Substitutions in a nanobody directed at a DUF1659 protein

The target, a DUF1659 domain-containing protein from Alicyclobacillaceae: MAQTTELGRVLQLQFNVGTTSKGEIKVKNHNFPHVNPNVADDDLLAVGNALADLFSMPLYQVARTDQVALSVDSSSTVSTSSSSSTNSSGQAAQSNAASGA

The starting nanobody: QVQLVESGGGLVQAGASLRLSCAASGSFDEDEIGLLGWYRQAPGKQRELVAAIINPGSRTNYADSVKGRFTISRDRAKNMVYLQMNSLKPEDTAVYYCNFMQLYGERATESWGQGTQVTVSS

Structure prediction before any mutation:
Amino acid sequence: MAQTTELGRVLQLQFNVGTTSKGEIKVKNHNFPHVNPNVADDDLLAVGNALADLFSMPLYQVARTDQVALSVDSSSTVSTSSSSSTNSSGQAAQSNAASGA
Amino acid sequence: QVQLVESGGGLVQAGASLRLSCAASGSFDEDEIGLLGWYRQAPGKQRELVAAIINPGSRTNYADSVKGRFTISRDRAKNMVYLQMNSLKPEDTAVYYCNFMQLYGERATESWGQGTQVTVSS
């Protein structure tokens, strides 16, 4: 079972800076690194919108990016969690996991 | 919770200068993502951004109507934010509010001052 280690979270403001000749929106990103990963998305969105108002470009989207490291679990298929107690809900789930971006 | 206290408002003649001050106290972290700035509200108008400083970094932004005349600055040691207002015009008449918003710990927080009146007579 793979283990994830959080490396960082970035608040990203995506600004509409025009369109291509094919009609696609050109996006310019502005990143604010070192976001506390325990901040609720509602709070992050509120700050992102407030910050976006300070730019002269129309806001396209407030986003966050999460970076995680993937590694073998010390209790994975090669080294099992049998070296520890049956904390199956904590170890088995990788529930921090939704590695969405 | 951050408390904000504005000072420096008053009645002045057109063309004069004023310097507004905003004293911040309480729990905050200057390295956290946020903004610190001045807004104003004239009678019968909506509150509008005048100038702000973004944390971290030092990016500033100004309303077009004040560019070249107003300067926002901060003194990190004193937890002060200043708005130097030069070449004041009657249309600058408004209540000026200091605002502070940031991600602090696991939450977004926002504070407003009580406001300081600026009146510019012709």

The site centres on a nonpolar helical surface of the target, formed by Leu44, Ala46, Val47, Ala50, Leu51 and Leu54 and extended by Phe32 on a strand and Phe55 in a loop. Asn36, Asn38 and Asp43 give it a polar border. The binder meets this site with its three complementarity-determining regions, CDR1, CDR2 and CDR3. Residues are numbered sequentially along each chain, without an antibody numbering scheme.

All structures and binding effects here are model predictions, and experiments might show otherwise. Each trial alters the current lead, which at first is the starting nanobody.

1. Once phenylalanine is in place of Ile54, predicted affinity is lower. In the current lead, this CDR2 isoleucine nestles among target Phe32, Leu51, Leu54 and Phe55. The variant cannot be placed reliably on the target, so its contacts are unknown. Phenylalanine is also nonpolar, which suggests that the difficulty lies in fitting a larger, rigid ring. Ile54 stays.

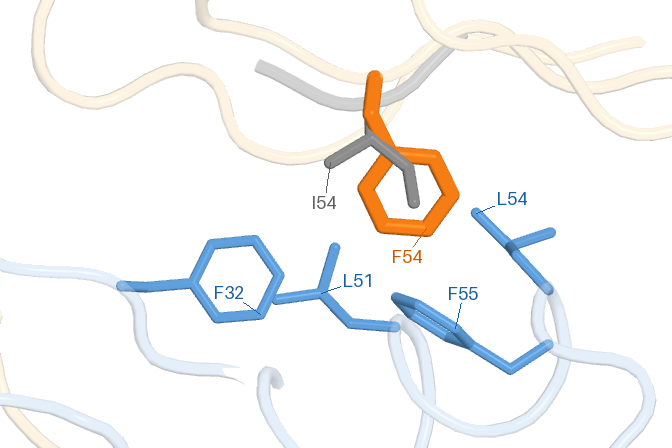
Phenylalanine (orange) in place of Ile54 (gray), laid onto the earlier pose, with target Phe32, Leu51, Leu54 and Phe55 in blue. Dashes in these pictures mark polar contacts in a single prediction; the discussion ignores those that don't recur across predictions.

2. Assessed with isoleucine in place of Arg59, the binder is predicted to perform like the current lead. The CDR2 arginine rests against target Phe55, whereas isoleucine only grazes Phe55 and His30. Neither the positive charge nor the closer packing seems essential here, but without a gain the substitution is not adopted.

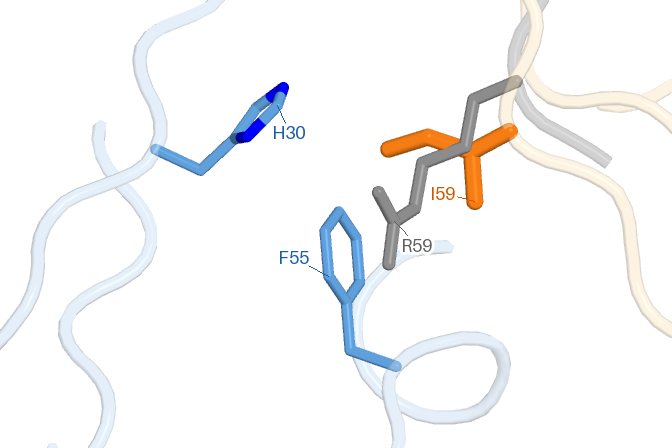
Isoleucine in place of Arg59, with target His30 and Phe55.

3. With aspartate in place of Ile54 and glutamate in place of Met101, the predicted binding advantage goes to the current lead. Ile54 occupies the cluster around target Phe32 and Leu51, while Met101 in CDR3 lies against target Ala46 and Val47. No dependable pose emerges for the variant. Burying carboxylates against nonpolar surfaces is probably costly, although this trial cannot divide the cost between them. Both are discarded.

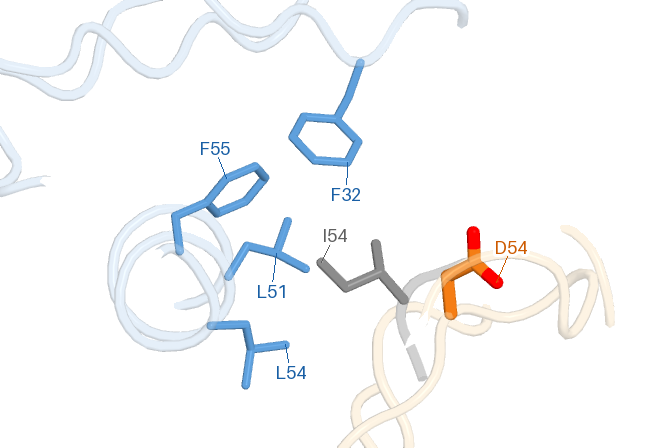
Aspartate in place of Ile54, laid onto the earlier pose, with target Phe32, Leu51, Leu54 and Phe55.

4. Modeled here is aspartate in place of Ile54 alone, and it appears to impair binding. The pose is again uncertain, and this substitution evidently does harm without any change at binder position 101. A likely reason is that aspartate must shed water to sit among the target's leucines and phenylalanines, whose side chains offer no hydrogen bonds in return. Isoleucine is retained.

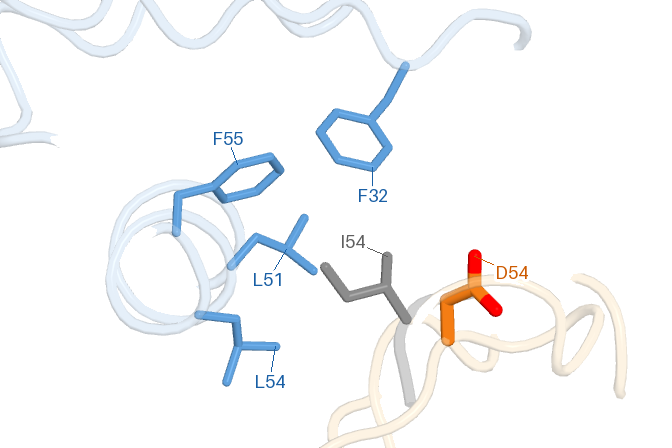
Aspartate in place of Ile54, overlaid on the earlier pose beside target Phe32, Leu51, Leu54 and Phe55.

5. Once the sequence has leucine in place of Ile33 and glutamate in place of Leu103, affinity is expected to fall. Ile33 in CDR1 contacts target Leu11 and Phe32, and Leu103 in CDR3 contacts target Leu44 and Val47. The variant has no trustworthy placement. A charge facing the nonpolar helix is the more drastic change, but the altered branching at binder position 33 may also matter. Neither is kept.

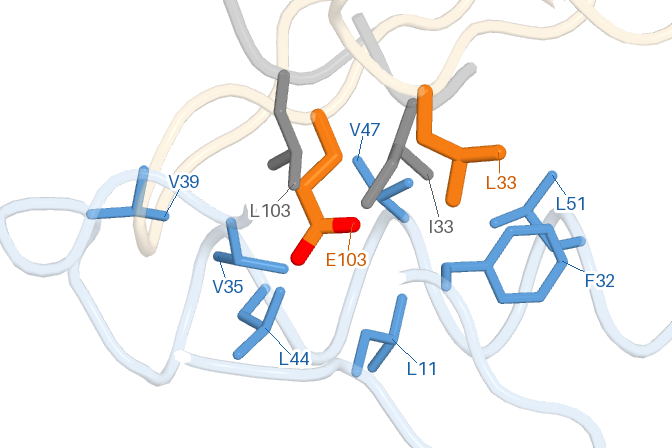
Leucine in place of Ile33 and glutamate in place of Leu103, laid onto the earlier pose near target Leu11, Phe32, Leu44 and Val47.

6. Assessed with glutamate in place of Gly57, the binder is predicted to outperform the current lead. Glycine at this CDR2 position makes no lasting contact, whereas glutamate reaches target His30 and forms a hydrogen bond. The gain plausibly comes from extending the interface along the target's strand, where the histidine offers a polar partner for a carboxylate. Glu57 is carried forward.

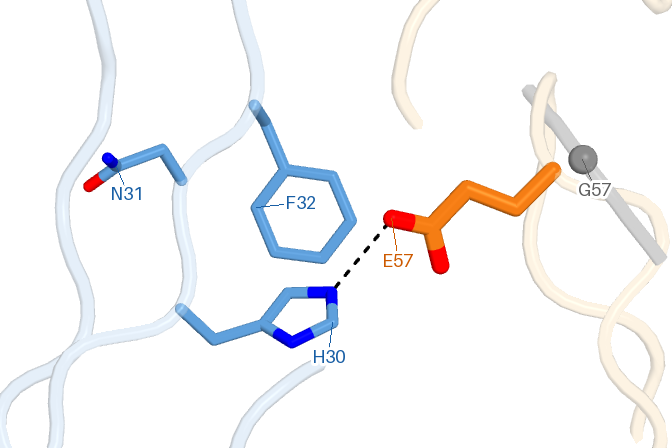
Glutamate in place of Gly57, with target His30, Asn31 and Phe32.

7. When a variant with proline in place of Ile33 and tyrosine in place of Glu106 is set against the current lead, computed binding favors the lead. Ile33 now lies against target Phe32 and Val35, and Glu106 in CDR3 against target Asn38. The variant's contacts cannot be assigned with confidence. Proline may distort CDR1, or tyrosine may fit the polar border poorly. The pair is dropped.

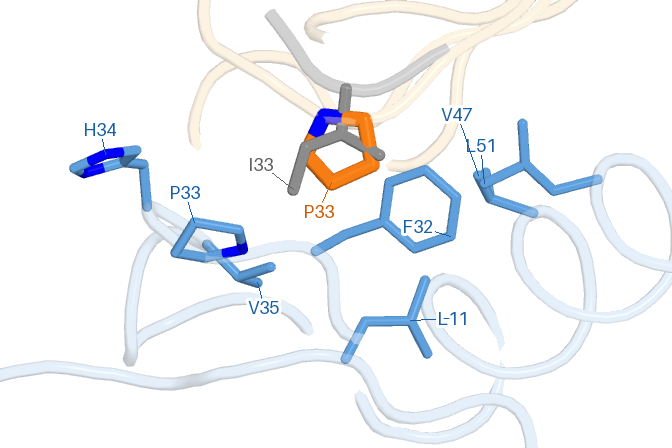
Proline in place of Ile33, with target residues including Leu11, Phe32, Val35 and Leu51.

8. The substitution modeled is aspartate in place of Leu35, and it appears to impair binding severely. This CDR1 leucine covers target Ala50, Leu51 and Leu54, at the heart of the helical surface. With aspartate, no convincing complex is found. The substitution probably both removes nonpolar packing and brings an unpartnered charge into the interface. Leu35 is kept.

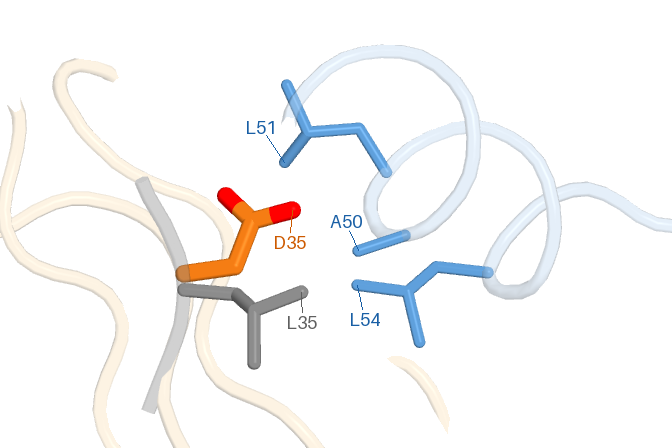
Aspartate in place of Leu35, laid onto the earlier pose, with target Ala50, Leu51 and Leu54.

9. Once leucine is in place of Met101, computed affinity is lower. Methionine lies across target Ala46 and Val47, while the leucine variant has no well-defined pose to explain the loss. Nonpolar character alone is apparently insufficient here, perhaps because the shorter, branched leucine cannot reach as far along the helix. The lead is unchanged.

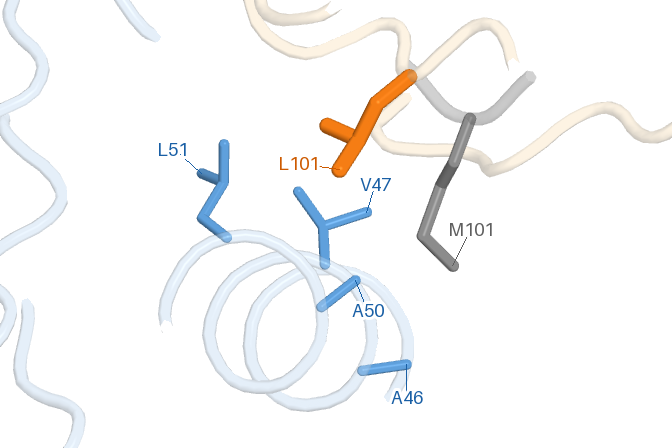
Leucine in place of Met101, with target Ala46, Val47, Ala50 and Leu51.

10. Assessed with valine in place of Leu35 and valine in place of Pro56, the binder is predicted to surpass the current lead. Binder Val35 keeps the contacts with target Ala50, Leu51 and Leu54, and Val56 in CDR2 brushes target Phe32, where proline had no steady contact. Elsewhere, binder Ile33 gains packing with target Leu51, binder Arg59 meets target Leu54, and binder Asn61 forms a hydrogen bond to the backbone of target Asp53. Framework Leu49 loses its contact with target Leu54. A smaller side chain or a freer loop may let the surfaces settle together, but neither substitution can be credited alone. Both are carried forward.

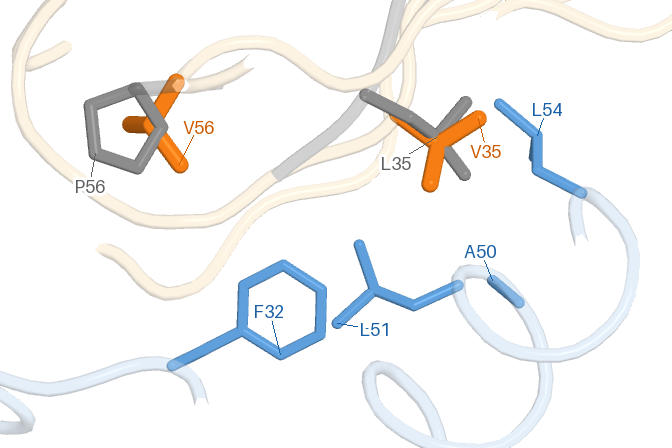
Valines in place of Leu35 and Pro56, with target Phe32, Ala50, Leu51 and Leu54.

11. With glutamine in place of Glu32 and leucine in place of Thr60, the predicted advantage lies with the current lead. Binder position 32 skims target His34 before and after, adding a light touch on Asn36, and position 60 remains at the fringe of target Leu54. The losses appear in CDR3, where Leu103 leaves target Leu44 and Glu106 loses a backbone-to-backbone hydrogen bond with target Ala40. The harm may therefore be indirect, and both substitutions are set aside.

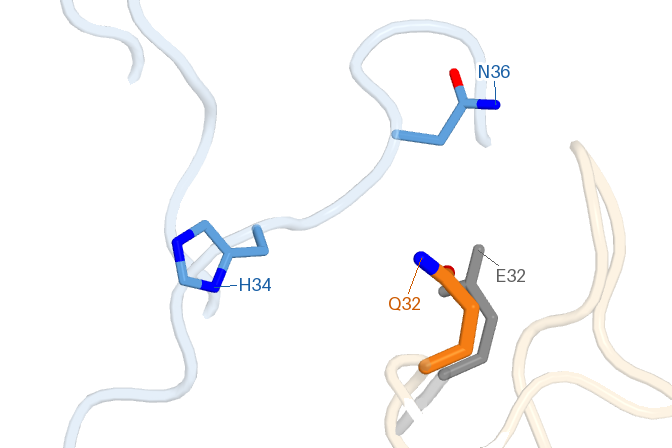
Glutamine in place of Glu32, with target His34 and Asn36.

12. Modeled together are threonine in place of the binder's Val35 and asparagine in place of Gly105, and they appear to weaken binding greatly. The valine sits on target Ala50, Leu51 and Leu54, and the backbone of Gly105 hydrogen-bonds to target Asn36. The variant's position is unresolved. Threonine resembles valine in shape but brings a hydroxyl to a nonpolar surface, while asparagine could disturb a CDR3 conformation that glycine permits. Either could be responsible, and neither is kept.

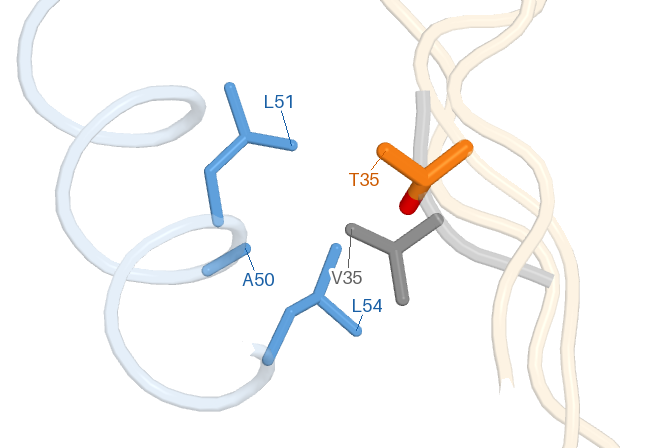
Threonine in place of binder Val35, with target Ala50, Leu51 and Leu54.

13. Once phenylalanine is in place of Met101, predicted affinity is higher. The ring preserves the contacts with target Ala46 and Val47 and extends to Ala50, while binder Glu57 gains packing against target His30. The small alanine side chains probably leave a shallow patch that a broad ring covers better than either methionine or leucine. Phe101 is carried forward.

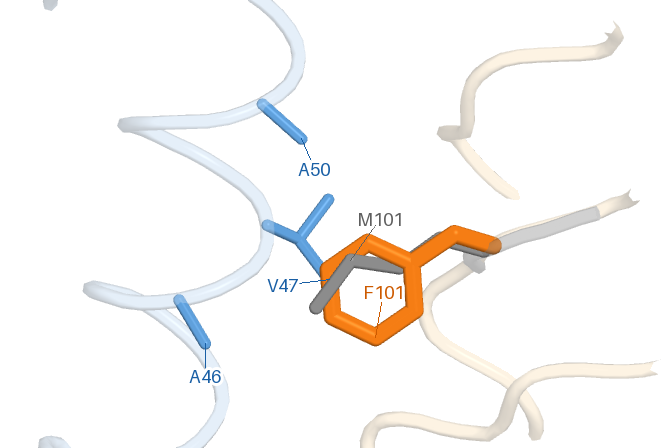
Phenylalanine in place of Met101, with target Ala46, Val47 and Ala50.

14. Assessed with aspartate in place of Glu106, the binder is expected to perform much like the current lead. The shorter side chain still lies against target Asn38 but no longer hydrogen-bonds to it. Meanwhile, the backbone of binder Ala108 gains a hydrogen bond to target Asp43, which may offset the loss. Glu106 stays.

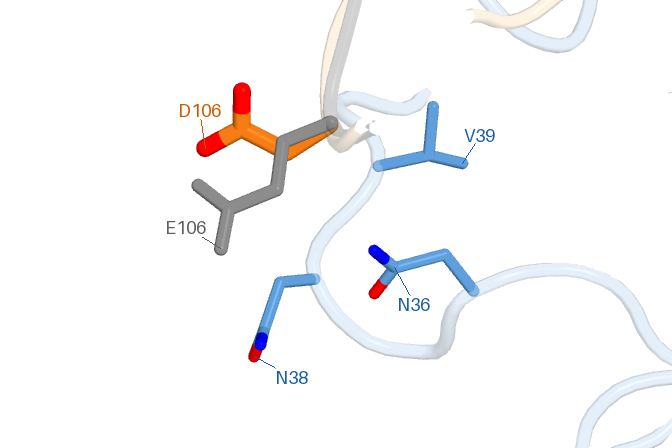
Aspartate in place of Glu106, with target Asn36, Asn38 and Val39.

15. With serine in place of Asp29 and aspartate in place of Glu106, predicted binding is about level with that of the current lead. Position 29 in CDR1 has no persistent target contact in either form. Asp106 again keeps the packing with target Asn38 and gives up the hydrogen bond, this time with no gain elsewhere, which suggests that the bond contributes little. Neither substitution is adopted.

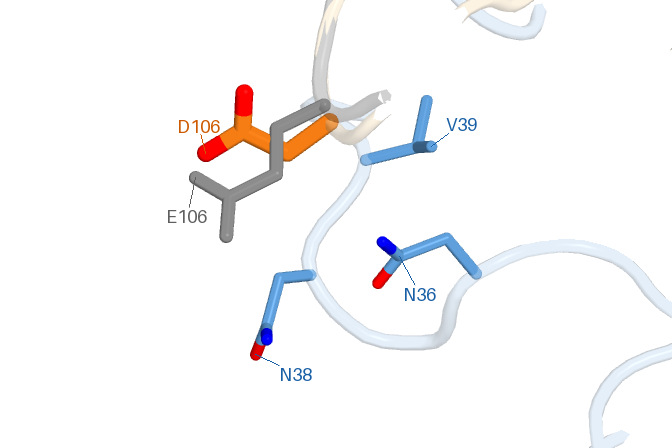
Aspartate in place of Glu106, beside target Asn36, Asn38 and Val39.

16. This trial models threonine in place of Glu57, which appears to impair binding. Glutamate hydrogen-bonds to target His30 and lies against both His30 and Phe32, whereas threonine scarcely reaches them. Since glycine also fares worse than glutamate, the position seems to reward a side chain long enough to bring a polar group to the histidine. Glu57 is retained.

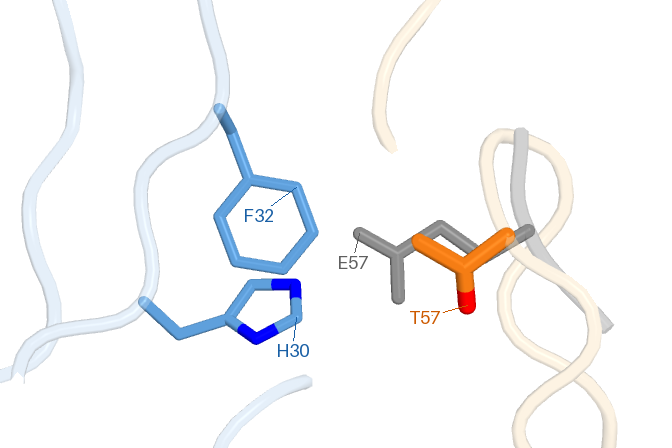
Threonine in place of Glu57, with target His30 and Phe32.

17. Once the binder has tryptophan in place of Ile54 and tyrosine in place of Phe101, predicted affinity is far lower. Trp54 keeps target Phe32, Leu54 and Phe55 but loses Leu51. Tyr101 leaves target Ala46 and Val47, lying instead against Ala50, Leu51 and Leu54 and hydrogen-bonding to the Ala50 backbone. The whole pose shifts. Binder Ile33 loses target Phe32 and Leu51, binder Val35 trades target Ala50 for Phe32, and binder Leu49 and Arg59 pick up target Leu54 and His30, respectively. The added bulk, from either substitution or both, probably pushes the binder out of register, and the new contacts do not compensate. Both are rejected.

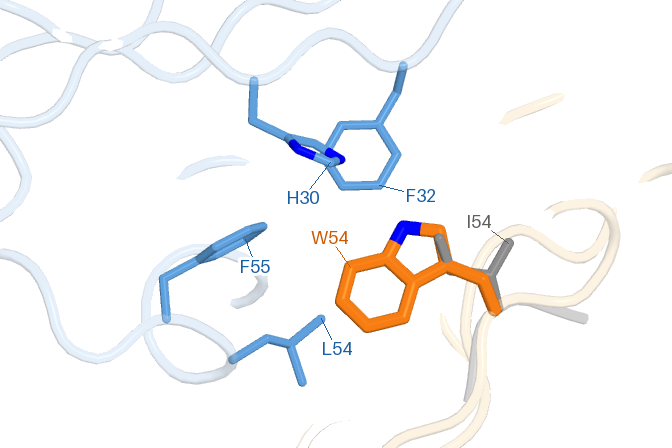
Tryptophan in place of Ile54, with the old binder laid onto the new pose beside target His30, Phe32, Leu54 and Phe55.

18. Assessed with alanine in place of Leu103 and phenylalanine in place of Ala108, the binder is predicted to fall far short of the current lead. Leu103 covers target Leu44 and Val47, and Ala108 sits against target Asp43. No reliable arrangement emerges for the variant. Trimming the leucine could leave a gap, and the new ring could crowd the aspartate, but the effects cannot be separated. The lead stands.

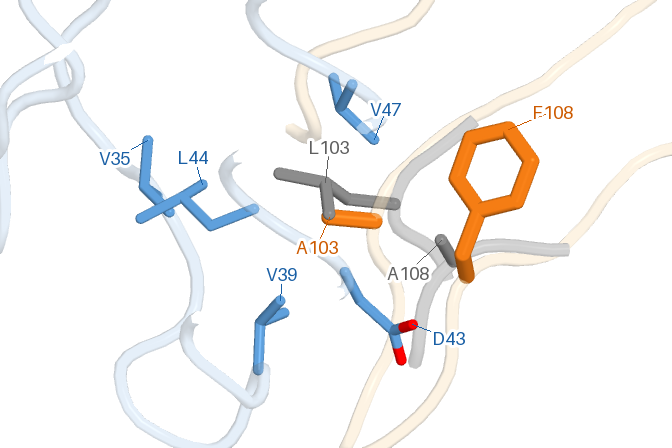
Alanine in place of Leu103 and phenylalanine in place of Ala108, with target Val35, Val39, Asp43, Leu44 and Val47.

The best design overall comes from trial 13 and carries Val35, Val56, Glu57 and Phe101. It is predicted to bind far better than the starting nanobody, although its interface is modeled with only moderate confidence.

Its sequence: QVQLVESGGGLVQAGASLRLSCAASGSFDEDEIGVLGWYRQAPGKQRELVAAIINVESRTNYADSVKGRFTISRDRAKNMVYLQMNSLKPEDTAVYYCNFFQLYGERATESWGQGTQVTVSS

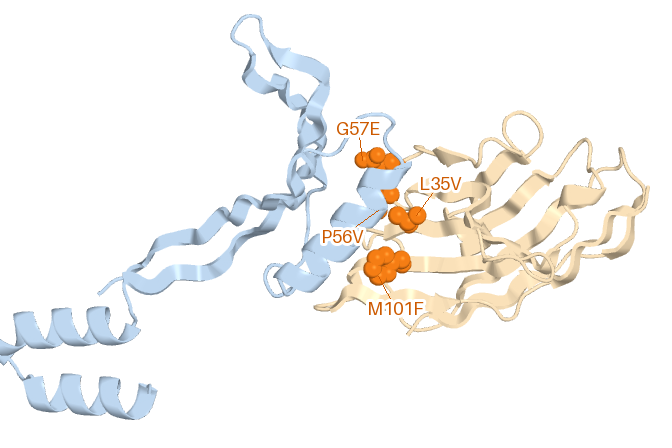
The final complex, with the target in pale blue, the binder in pale orange and the side chains that differ from the start as orange spheres.

Against this target, the predictions favor a nonpolar core of well-matched side chains. Binder Ile33, Val35 and Ile54 together cover target Phe32, Ala50, Leu51, Leu54 and Phe55, supported by binder Ala52, Val56 and Arg59. Position 54 prefers isoleucine to either phenylalanine or aspartate, and the valines at 35 and 56 are favored as a pair. In CDR3, phenylalanine at 101 best covers target Ala46, Val47 and Ala50, with binder Leu103 continuing the packing to target Leu44.

Around this core, the predictions favor polar groups that reach a partner, most clearly binder Glu57 at target His30. Binder Asn61 bonds to the backbone of target Asp53, and the backbone of binder Gly105 to target Asn36. Positions 59 and 106 tolerate isoleucine and aspartate, respectively.

The changes to avoid are negative charge at binder positions 35 and 54, aromatic bulk at 54, a short side chain at 57 and leucine at 101. Keeping binder Ile33, Leu103, Gly105 and Ala108 is also prudent, although the evidence for each comes only from paired substitutions.